# A minibinder for the thioesterase THEM4, one mutation at a time

The starting design is a 77-residue minibinder that lays its third and fourth helices against strands and an adjoining loop of its target, a bacterial acyl-coenzyme A thioesterase, THEM4.

Target sequence: MSEKIINYGGCFVCGQDNQAGLKLDFFYDQDKHLAWTEFQPEERFEGYRDILHGGIISSLLDEVMVKAIMHDNIMAVTMKLTVEFKQPARIGEKLRAEGWVTGRKGKAFLAEGRLTGDGGRLIATSSGIYLRAEGELAQALEKSQP

Starting design: SLSSAEVASRLEKILADVKNGNFEQKHVDELMELIEYVVAKGKEELYNAPLDVIMAMYWKGFISSKTLERLFAAVLQ

Co-folded model of the target and the binder:
Amino acid sequence: MSEKIINYGGCFVCGQDNQAGLKLDFFYDQDKHLAWTEFQPEERFEGYRDILHGGIISSLLDEVMVKAIMHDNIMAVTMKLTVEFKQPARIGEKLRAEGWVTGRKGKAFLAEGRLTGDGGRLIATSSGIYLRAEGELAQALEKSQP
Amino acid sequence: SLSSAEVASRLEKILADVKNGNFEQKHVDELMELIEYVVAKGKEELYNAPLDVIMAMYWKGFISSKTLERLFAAVLQ
């Protein structure tokens, strides 16, 4: 069963108020313990002709990993993002991003992600380190919620 | 051997030095030693202090992403 995860209104990836952004909704699968979204890239997101820009892939994987943390109302910020690009993603291709927590120590979370395309082909993998926001940073992040 | 109180005190001193801009390589070496103590004890409440120091060092620009990776690998092992 999947439950929708909160969006930030101005966020490039999930924000509905960001006219230049991806405007994606994210969901948490309680059975598989992962966050996910689907994305079909438009031409405006191309890097090389008909190829999705790698920076967009990186933003997508960063967001899906942090969403895997945030589904429990934990506000977190990215400390490190690593992306390995396996195959190009095409404009118009239906993509699925998945992210999941792989470890936790105190306020630090380790997460991993993957991006797949048509027929389940592997586009990219990622890993990240995220820190739970506290104090002024947590308050600033709460103001970003709709 | 070190006590939890001594480790906390040393971490607090490093954090204060880093926040004041008084960063030296010996701070990374000492932090690594204190992380080993924290991991050996395995108590959840001990992990936030070294993470605060790592974050301060990195966000102040005093350590590279490679050093950050090494420090987090030690904490999260």
């Amino acid at each position: 069963m999947s439950e929708k995860i909160i969006n930030y209104g101005g966020c490039f990836v999930c924000g509905q108020d960001n006219q230049a952004g991806l405007k994606l909704d994210f969901f948490y699968d309680q059975d598989k313990h992962l966050a996910w979204t689907e994305f079909q890239p438009e031409e405006r997101f191309e890097g090389y002709r008909d190829i999705l820009h790698g920076g967009i892939i990186s933003s997508l994987l960063d967001e899906v990993m942090v969403k895997a943390i945030m589904h429990d109302n934990i506000m977190a910020v990215t400390m490190k993002l690593t992306v390995e690009f396996k195959q190009p993603a095409r404009i118009g291709e239906k993509l699925r991003a998945e992210g999941w927590v792989t470890g936790r120590k105190g306020k630090a979370f380790l997460a991993e992600g993957r991006l797949t395309g048509d027929g389940g082909r592997l586009i990219a993998t990622s890993s990240g380190i995220y820190l739970r926001a506290e104090g002024e940073l947590a308050q600033a992040l709460e103001k970003s919620q709709p | 051997s070190l006590s939890s109180a001594e480790v906390a005190s040393r971490l607090e001193k490093i954090l204060a030095d880093v926040k004041n801009g008084n960063f030296e390589q010996k701070h990374v070496d000492e932090l690594m030693e204190l992380i080993e103590y924290v991991v050996a004890k395995g108590k959840e409440e001990l992990y936030n202090a070294p993470l605060d120091v790592i974050m301060a060092m990195y966000w102040k620009g005093f350590i590279s992403s490679k050093t950050l990776e090494r420090l987090f690998a030690a904490v999260l092992q």

Along binder helix 3, Glu44, Tyr47, Asn48, Leu51 and Asp52 follow the target from Lys105 to Ala108, while Met55, Tyr58 and Trp59 gather around target Met79. Helix 4 sets Leu68, Glu69, Phe72 and Leu76 against the strands. All structures and outcomes here are computed, and none has been confirmed by experiment.

Each trial makes one binder mutation in the current lead, the best design up to that point.

## Trial 1: F72Y

Binder Phe72, on helix 4, rests against target Met79, Ile129 and Leu131. What happens when tyrosine adds a hydroxyl to its ring?

Result: The modelled interface deteriorates, and the starting design remains the lead. The variant cannot be placed reliably on the target. One possibility is that this nonpolar patch has neither room nor a partner for the hydroxyl.

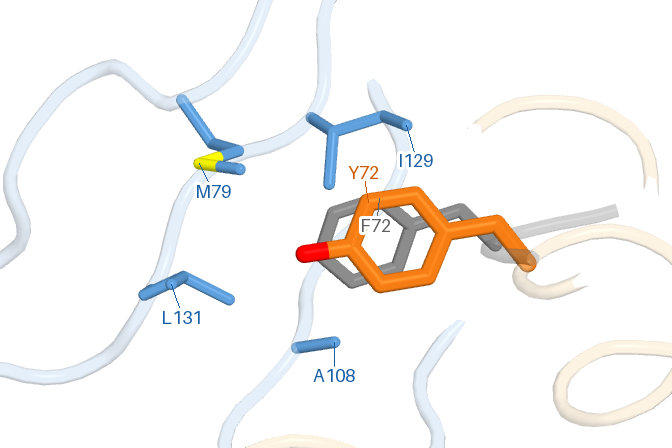
F72Y beside target Met79, Ile129 and Leu131, with the old side chain gray, the new one orange and target residues blue. The close-ups each come from a single predicted structure, whose polar contacts are dashed; the description keeps to bonds found in a majority of the models.

## Trial 2: L76F

Farther along helix 4, binder Leu76 touches target Lys105 and Leu110. How does the larger, aromatic phenylalanine fare?

Result: The mutation is computed to be strongly favorable and is carried forward. Phe76 keeps both contacts and also reaches target Gly103, Arg104 and Ala108. Elsewhere, binder Val75 meets target Lys105, and binder Glu44 settles against target Gly106. The ring probably fills a hollow left by the absence of a side chain at target Gly103.

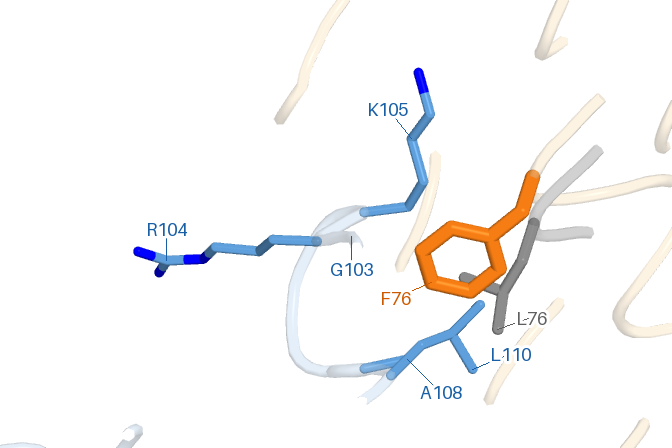
L76F with target Gly103, Arg104, Lys105, Ala108 and Leu110.

## Trial 3: N48Y

Binder Asn48, on helix 3, lies against target Lys107 and hydrogen-bonds to its backbone. What does tyrosine do here?

Result: The modelled interface deteriorates sharply, so Asn48 stays. No dependable arrangement of the complex emerges. A bulky ring may be unable to approach the loop backbone as a compact polar group can.

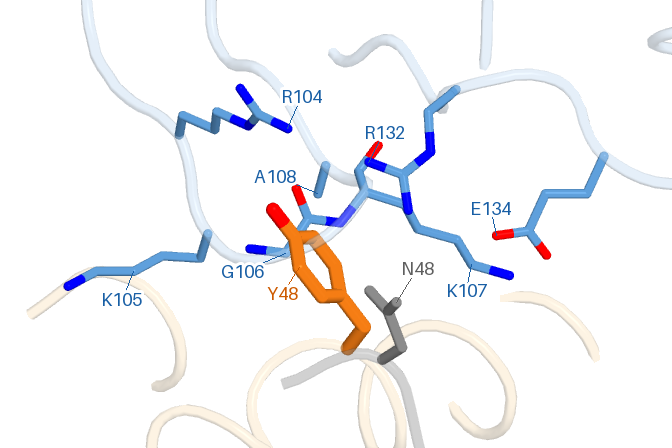
N48Y laid onto the earlier design's pose, near target Gly106, Lys107, Arg132 and Glu134.

## Trial 4: E69D

In the current lead, binder Glu69 on helix 4 forms a salt bridge with target Lys80. What if aspartate shortens it by one carbon?

Result: The modelled interface improves, and E69D joins L76F in the lead. The salt bridge persists, while binder Glu44 loses its packing against target Gly106. The contacts do not explain the gain, though a shorter side chain may give up less freedom in pairing.

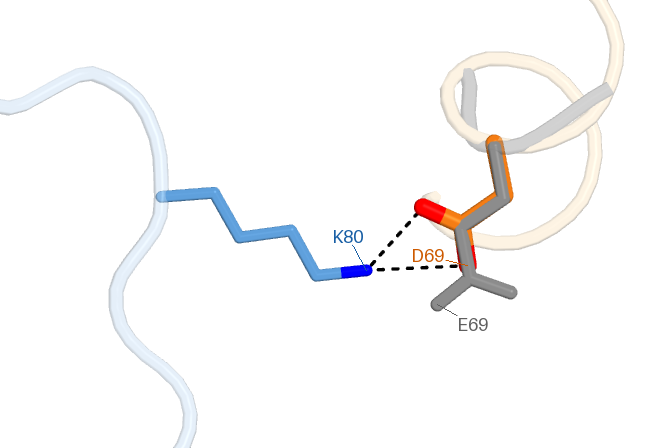
E69D beside target Lys80.

## Trial 5: E44G

Binder Glu44, on helix 3, hydrogen-bonds to the backbone of target Gly106. What follows from replacing it with glycine?

Result: This is computed to be unfavorable, and the lead keeps Glu44. Glycine only grazes target Gly106. The missing hydrogen bond is a likely cause, and glycine's flexibility may also loosen the helix.

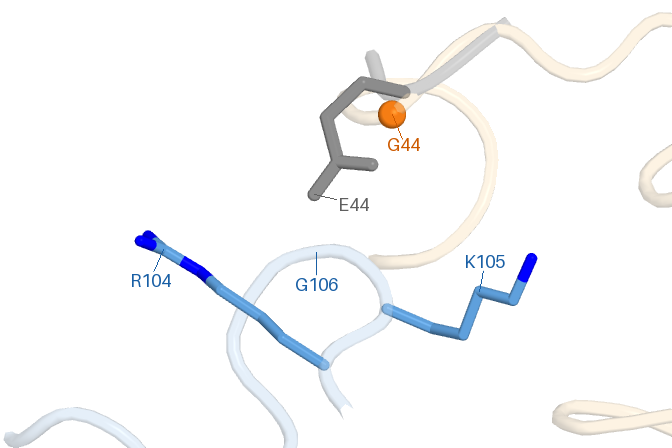
E44G near target Arg104, Lys105 and Gly106.

## Trial 6: F76R

Binder Phe76 covers target Gly103, Arg104, Lys105, Ala108 and Leu110. How does a long, positively charged arginine compare?

Result: Arginine is computed to be strongly unfavorable and is dropped. The prediction leaves the binder's placement uncertain. Plausibly, a charged group is a poor substitute for a nonpolar ring here, and target Arg104 and Lys105 may repel it.

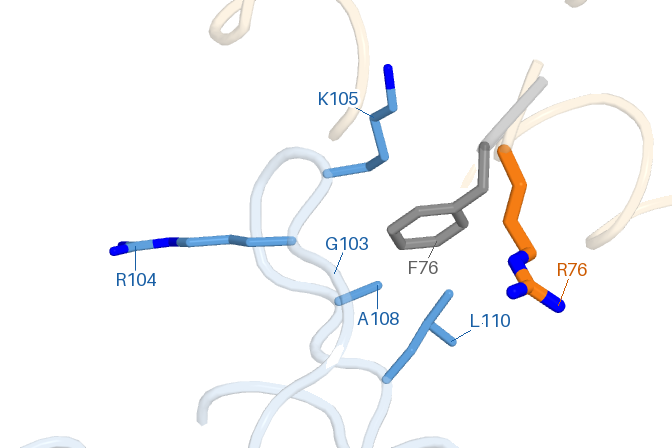
F76R among target Gly103, Arg104, Lys105, Ala108 and Leu110.

## Trial 7: W59M

In the current lead, binder Trp59 on helix 3 lightly brushes target Met79 and Leu131. What changes with a slimmer methionine?

Result: The modelled interface is essentially unchanged, and Trp59 is retained. Methionine makes only glancing contact with target Met79, suggesting that neither side chain contributes much.

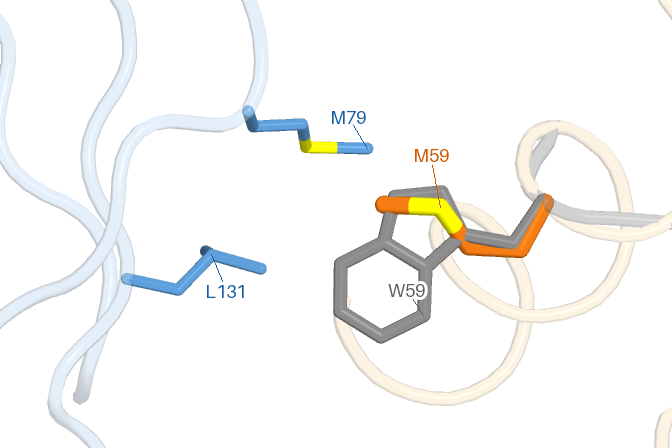
W59M next to target Met79 and Leu131.

## Trial 8: F76M

Binder Phe76 lies across target Gly103 to Lys105, along with Ala108 and Leu110. What happens with methionine, also nonpolar but flexible?

Result: The modelled interface deteriorates, leaving Phe76 in place. Methionine reaches the same target residues, and binder Phe72 gains contact with target Ala108, so the contacts alone do not explain the loss. A flat, rigid ring may cover this surface more snugly.

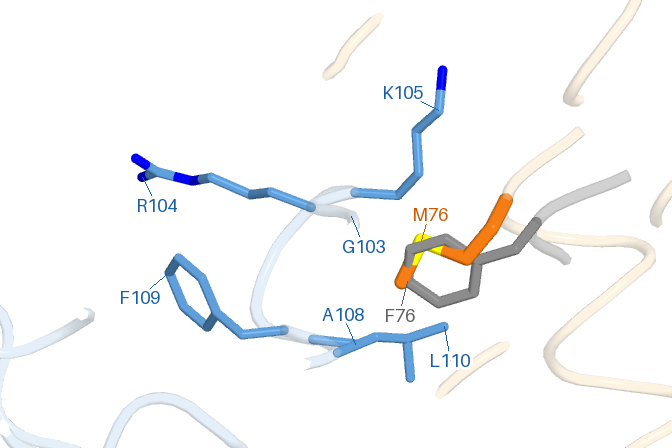
F76M with target Gly103 to Lys105 and Ala108 to Leu110.

## Trial 9: L51F

Binder Leu51, on helix 3, nestles against target Lys107 and Ala108. What is the effect of enlarging it to phenylalanine?

Result: The mutation is computed to be strongly unfavorable, so Leu51 remains. The ring still touches target Ala108 but trades Lys107 for Lys105. Its shape probably fits beside the loop less well than leucine's.

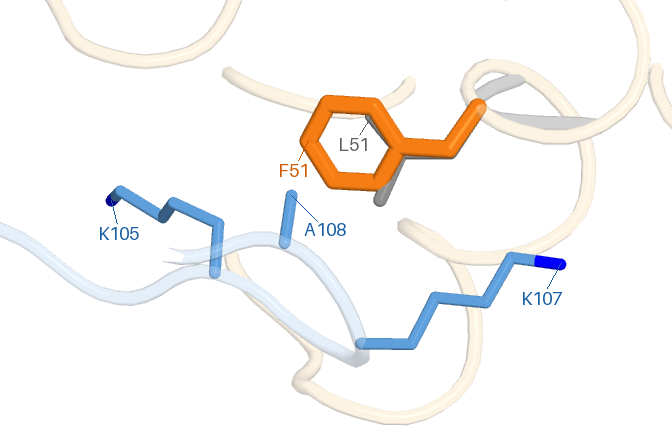
L51F beside target Lys105, Lys107 and Ala108.

## Trial 10: F76E

Binder Phe76 contacts the target's basic Arg104 and Lys105, as well as Gly103, Ala108 and Leu110. How does negatively charged glutamate fare?

Result: The modelled interface deteriorates greatly, and the lead is unchanged. Glutamate keeps only target Leu110, although binder Met55 gains target Met79 and binder Phe72 gains target Ala108 and Leu110. Despite its basic residues, this spot appears to reward nonpolar coverage over opposite charge.

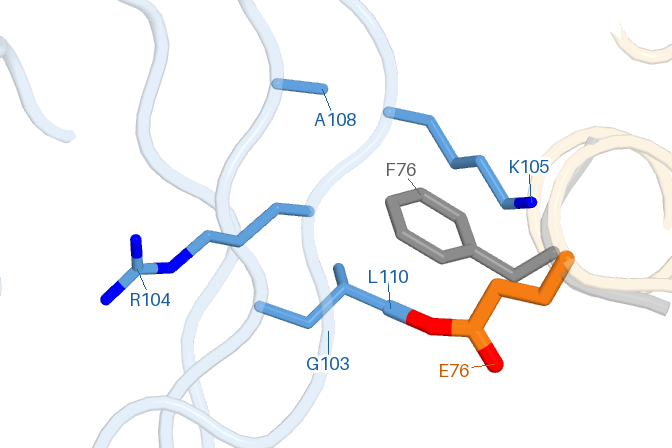
F76E near target Gly103, Arg104, Lys105, Ala108 and Leu110.

## Trial 11: M55Q

In the current lead, binder Met55 on helix 3 leans on target Leu131. What does glutamine, similar in length but polar at its tip, do?

Result: Glutamine is computed to be favorable, and the lead becomes L76F+E69D+M55Q. Gln55 lies against target Met79 and Leu131 and hydrogen-bonds to target Lys107. Binder Leu68 also gains target Lys80, and binder Phe72 gains target Ala108. The benefit likely comes from adding a polar partner for the lysine while preserving packing.

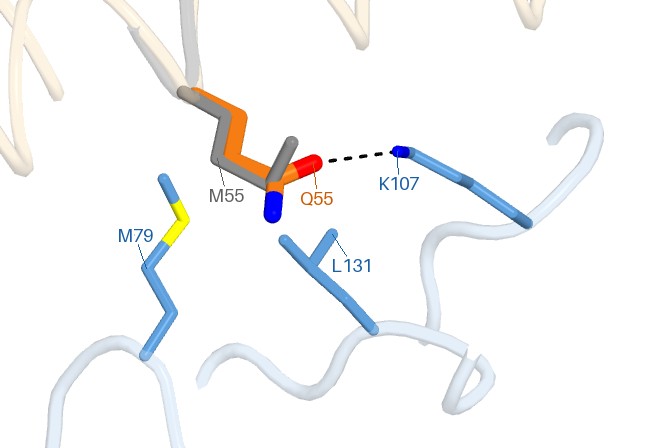
M55Q with target Met79, Lys107 and Leu131.

## Trial 12: L51F

Binder Leu51 still touches target Lys107 and Ala108. How does phenylalanine behave now that binder Gln55 sits one helical turn away?

Result: Again the modelled interface deteriorates, though less severely, and leucine is kept. This time the ring holds target Lys107 and Ala108 while adding Lys105. Touching more residues apparently does not make up for a less suitable shape.

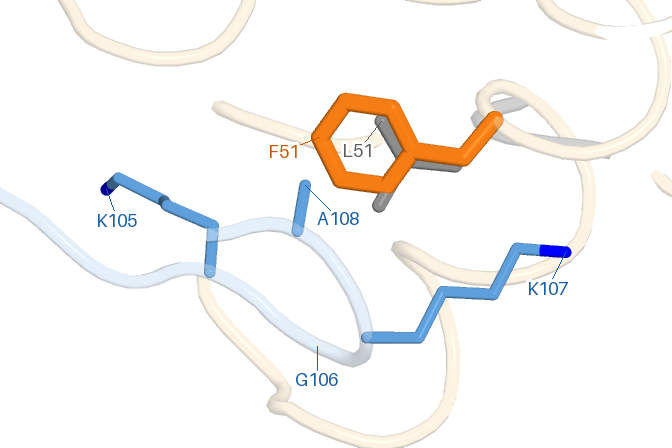
L51F alongside target Lys105, Gly106, Lys107 and Ala108.

## Trial 13: F76D

Binder Phe76 spans target Gly103, Arg104 and Lys105 on one strand and Ala108 and Leu110 on the next. What about a short, acidic aspartate?

Result: It is computed to be strongly unfavorable and is not kept. Aspartate touches only target Leu110. Binder Gln55 loses target Met79, while binder Leu51 picks up target Gly106. As with glutamate, lost coverage and the cost of shielding a charge from water are probable causes.

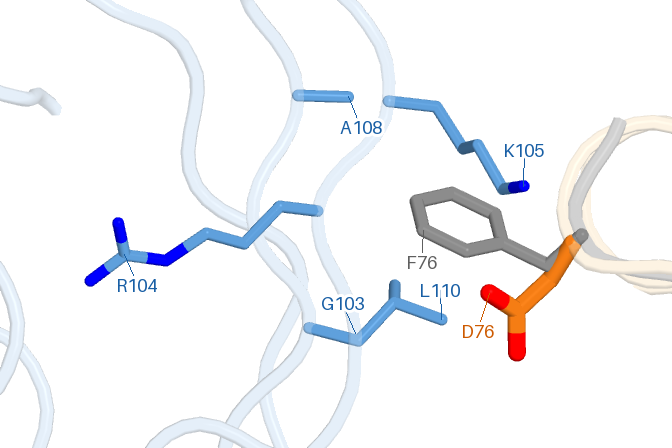
F76D beside target Gly103, Arg104, Lys105, Ala108 and Leu110.

## Trial 14: F72G

Binder Phe72 now sits against target Met79, Ala108 and Ile129. What happens when glycine takes its place?

Result: The modelled interface deteriorates, so the lead retains Phe72. Glycine has no consistent contact with the target and presumably leaves the patch uncovered. Together with the tyrosine variant, this suggests a preference for purely nonpolar bulk.

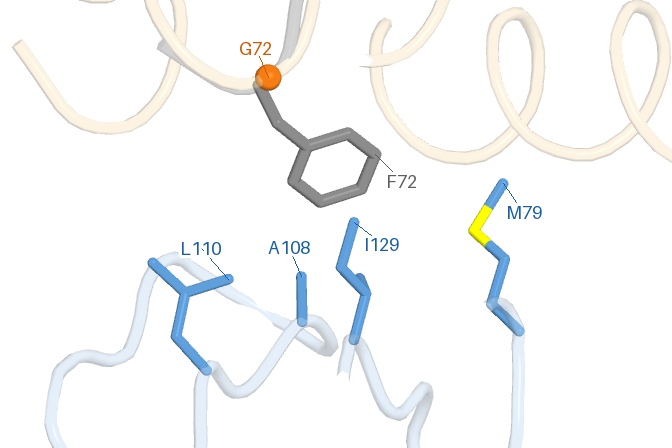
F72G with target Met79, Ala108, Leu110 and Ile129.

## Trial 15: D52S

Binder Asp52, on helix 3, forms a salt bridge with target Lys107 and lies near the like-charged target Glu134. How does neutral serine compare?

Result: The computed effect is negligible, and Asp52 stays. Serine hydrogen-bonds to target Lys107. Binder Glu44 regains packing against target Gly106, while binder Gln55 loses target Met79. Giving up an attraction and a repulsion together may roughly cancel.

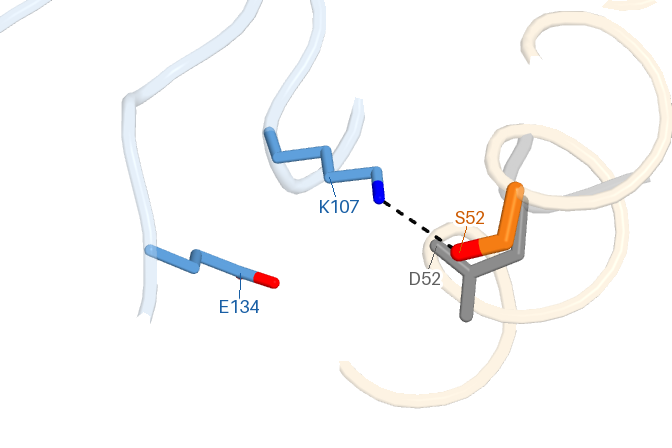
D52S near target Lys107 and Glu134.

## Trial 16: N48D

Binder Asn48 touches target Gly106 and Lys107, hydrogen-bonding to the latter's backbone. What does aspartate, similarly shaped but charged, change?

Result: The modelled interface holds about level, and the lead keeps Asn48. Aspartate preserves the backbone bond and adds a salt bridge to target Arg132, but sits close to target Glu134, which may offset the gain. Unlike tyrosine, both compact residues seem to fit.

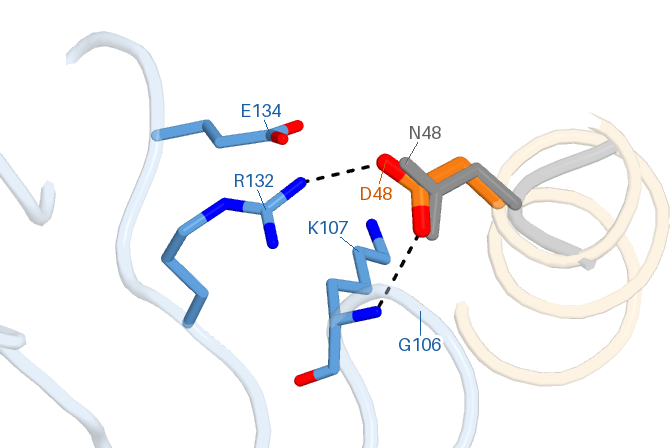
N48D among target Gly106, Lys107, Arg132 and Glu134.

## Trial 17: Q55E

Binder Gln55 rests on target Met79 and Leu131 and hydrogen-bonds to target Lys107. What if its amide becomes an acid?

Result: The mutation is computed to be roughly neutral, so Gln55 remains. Glutamate keeps the packing and forms a salt bridge with target Lys107. Having a polar partner for that lysine seems to matter more than whether the partner is charged.

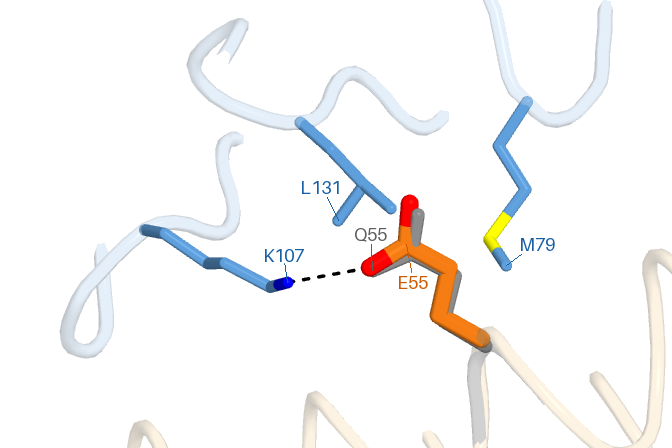
Q55E beside target Met79, Lys107 and Leu131.

## Trial 18: W59F

In the current lead, binder Trp59 contacts target Val77. How does phenylalanine's smaller ring fare?

Result: The modelled interface neither improves nor deteriorates appreciably, and Trp59 stays. Phenylalanine meets target Met79 instead, while binder Gln55 loses its contact there. As with methionine, the position appears tolerant of different nonpolar shapes.

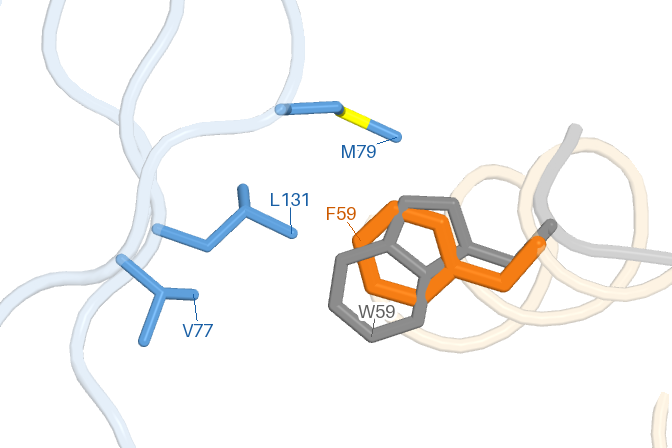
W59F with target Val77, Met79 and Leu131.

## Trial 19: F76I

Binder Phe76 presses against target Gly103, Arg104, Lys105, Ala108 and Leu110. What is the effect of a branched, nonpolar isoleucine?

Result: Isoleucine is computed to be strongly unfavorable, and Phe76 is retained. The new side chain misses target Arg104 and Ala108. Binder Val75 also loses target Lys105, and binder Gln55 loses target Met79. As with the original leucine, nonpolar character seems insufficient without the ring's breadth.

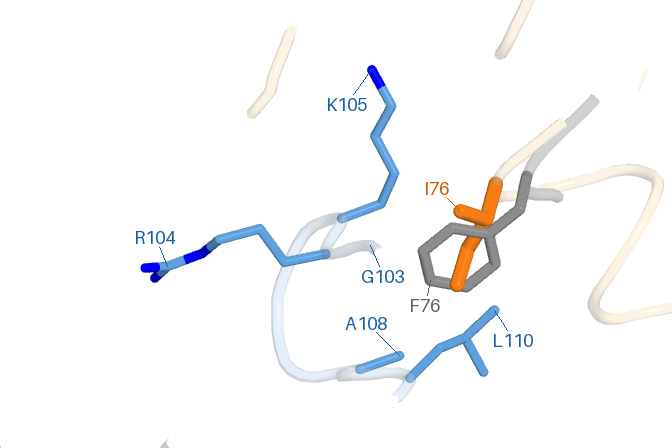
F76I near target Gly103, Arg104, Lys105, Ala108 and Leu110.

## The final design

The best design of the series is L76F+E69D+M55Q. Its modelled interface improves greatly on that of the starting design and is predicted with confidence.

Final sequence: SLSSAEVASRLEKILADVKNGNFEQKHVDELMELIEYVVAKGKEELYNAPLDVIQAMYWKGFISSKTLDRLFAAVFQ

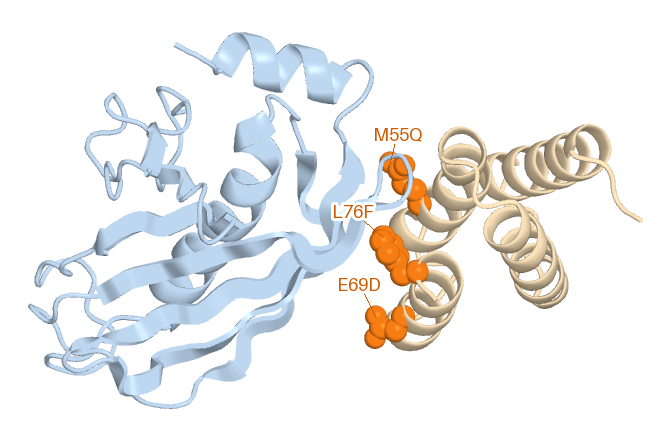
The whole final complex, with the target pale blue, the binder pale orange and the side chains changed by L76F+E69D+M55Q as orange spheres.

## What does this target want from a binder?

On helix 4, the predictions favor phenylalanine at binder positions 76 and 72. Phe76 covers the target surface around Gly103 and Leu110, where methionine falls short and leucine, isoleucine and the charged residues tried fall far short. Phe72 lies on target Met79 and Ile129, and is preferred to both tyrosine and glycine.

Along the target loop, they favor leucine at binder position 51 and side chains that hydrogen-bond to the target backbone: glutamate at 44 and a compact asparagine or aspartate at 48. For the target's lysines, they favor glutamine or glutamate at binder position 55, facing Lys107, and aspartate over glutamate at 69, facing Lys80. Binder positions 52 and 59 tolerate the substitutions tried.

The predictions argue against aromatic bulk at binder positions 48 and 51, glycine at 44 or 72, and a charge of either sign at 76, even with basic target residues close by.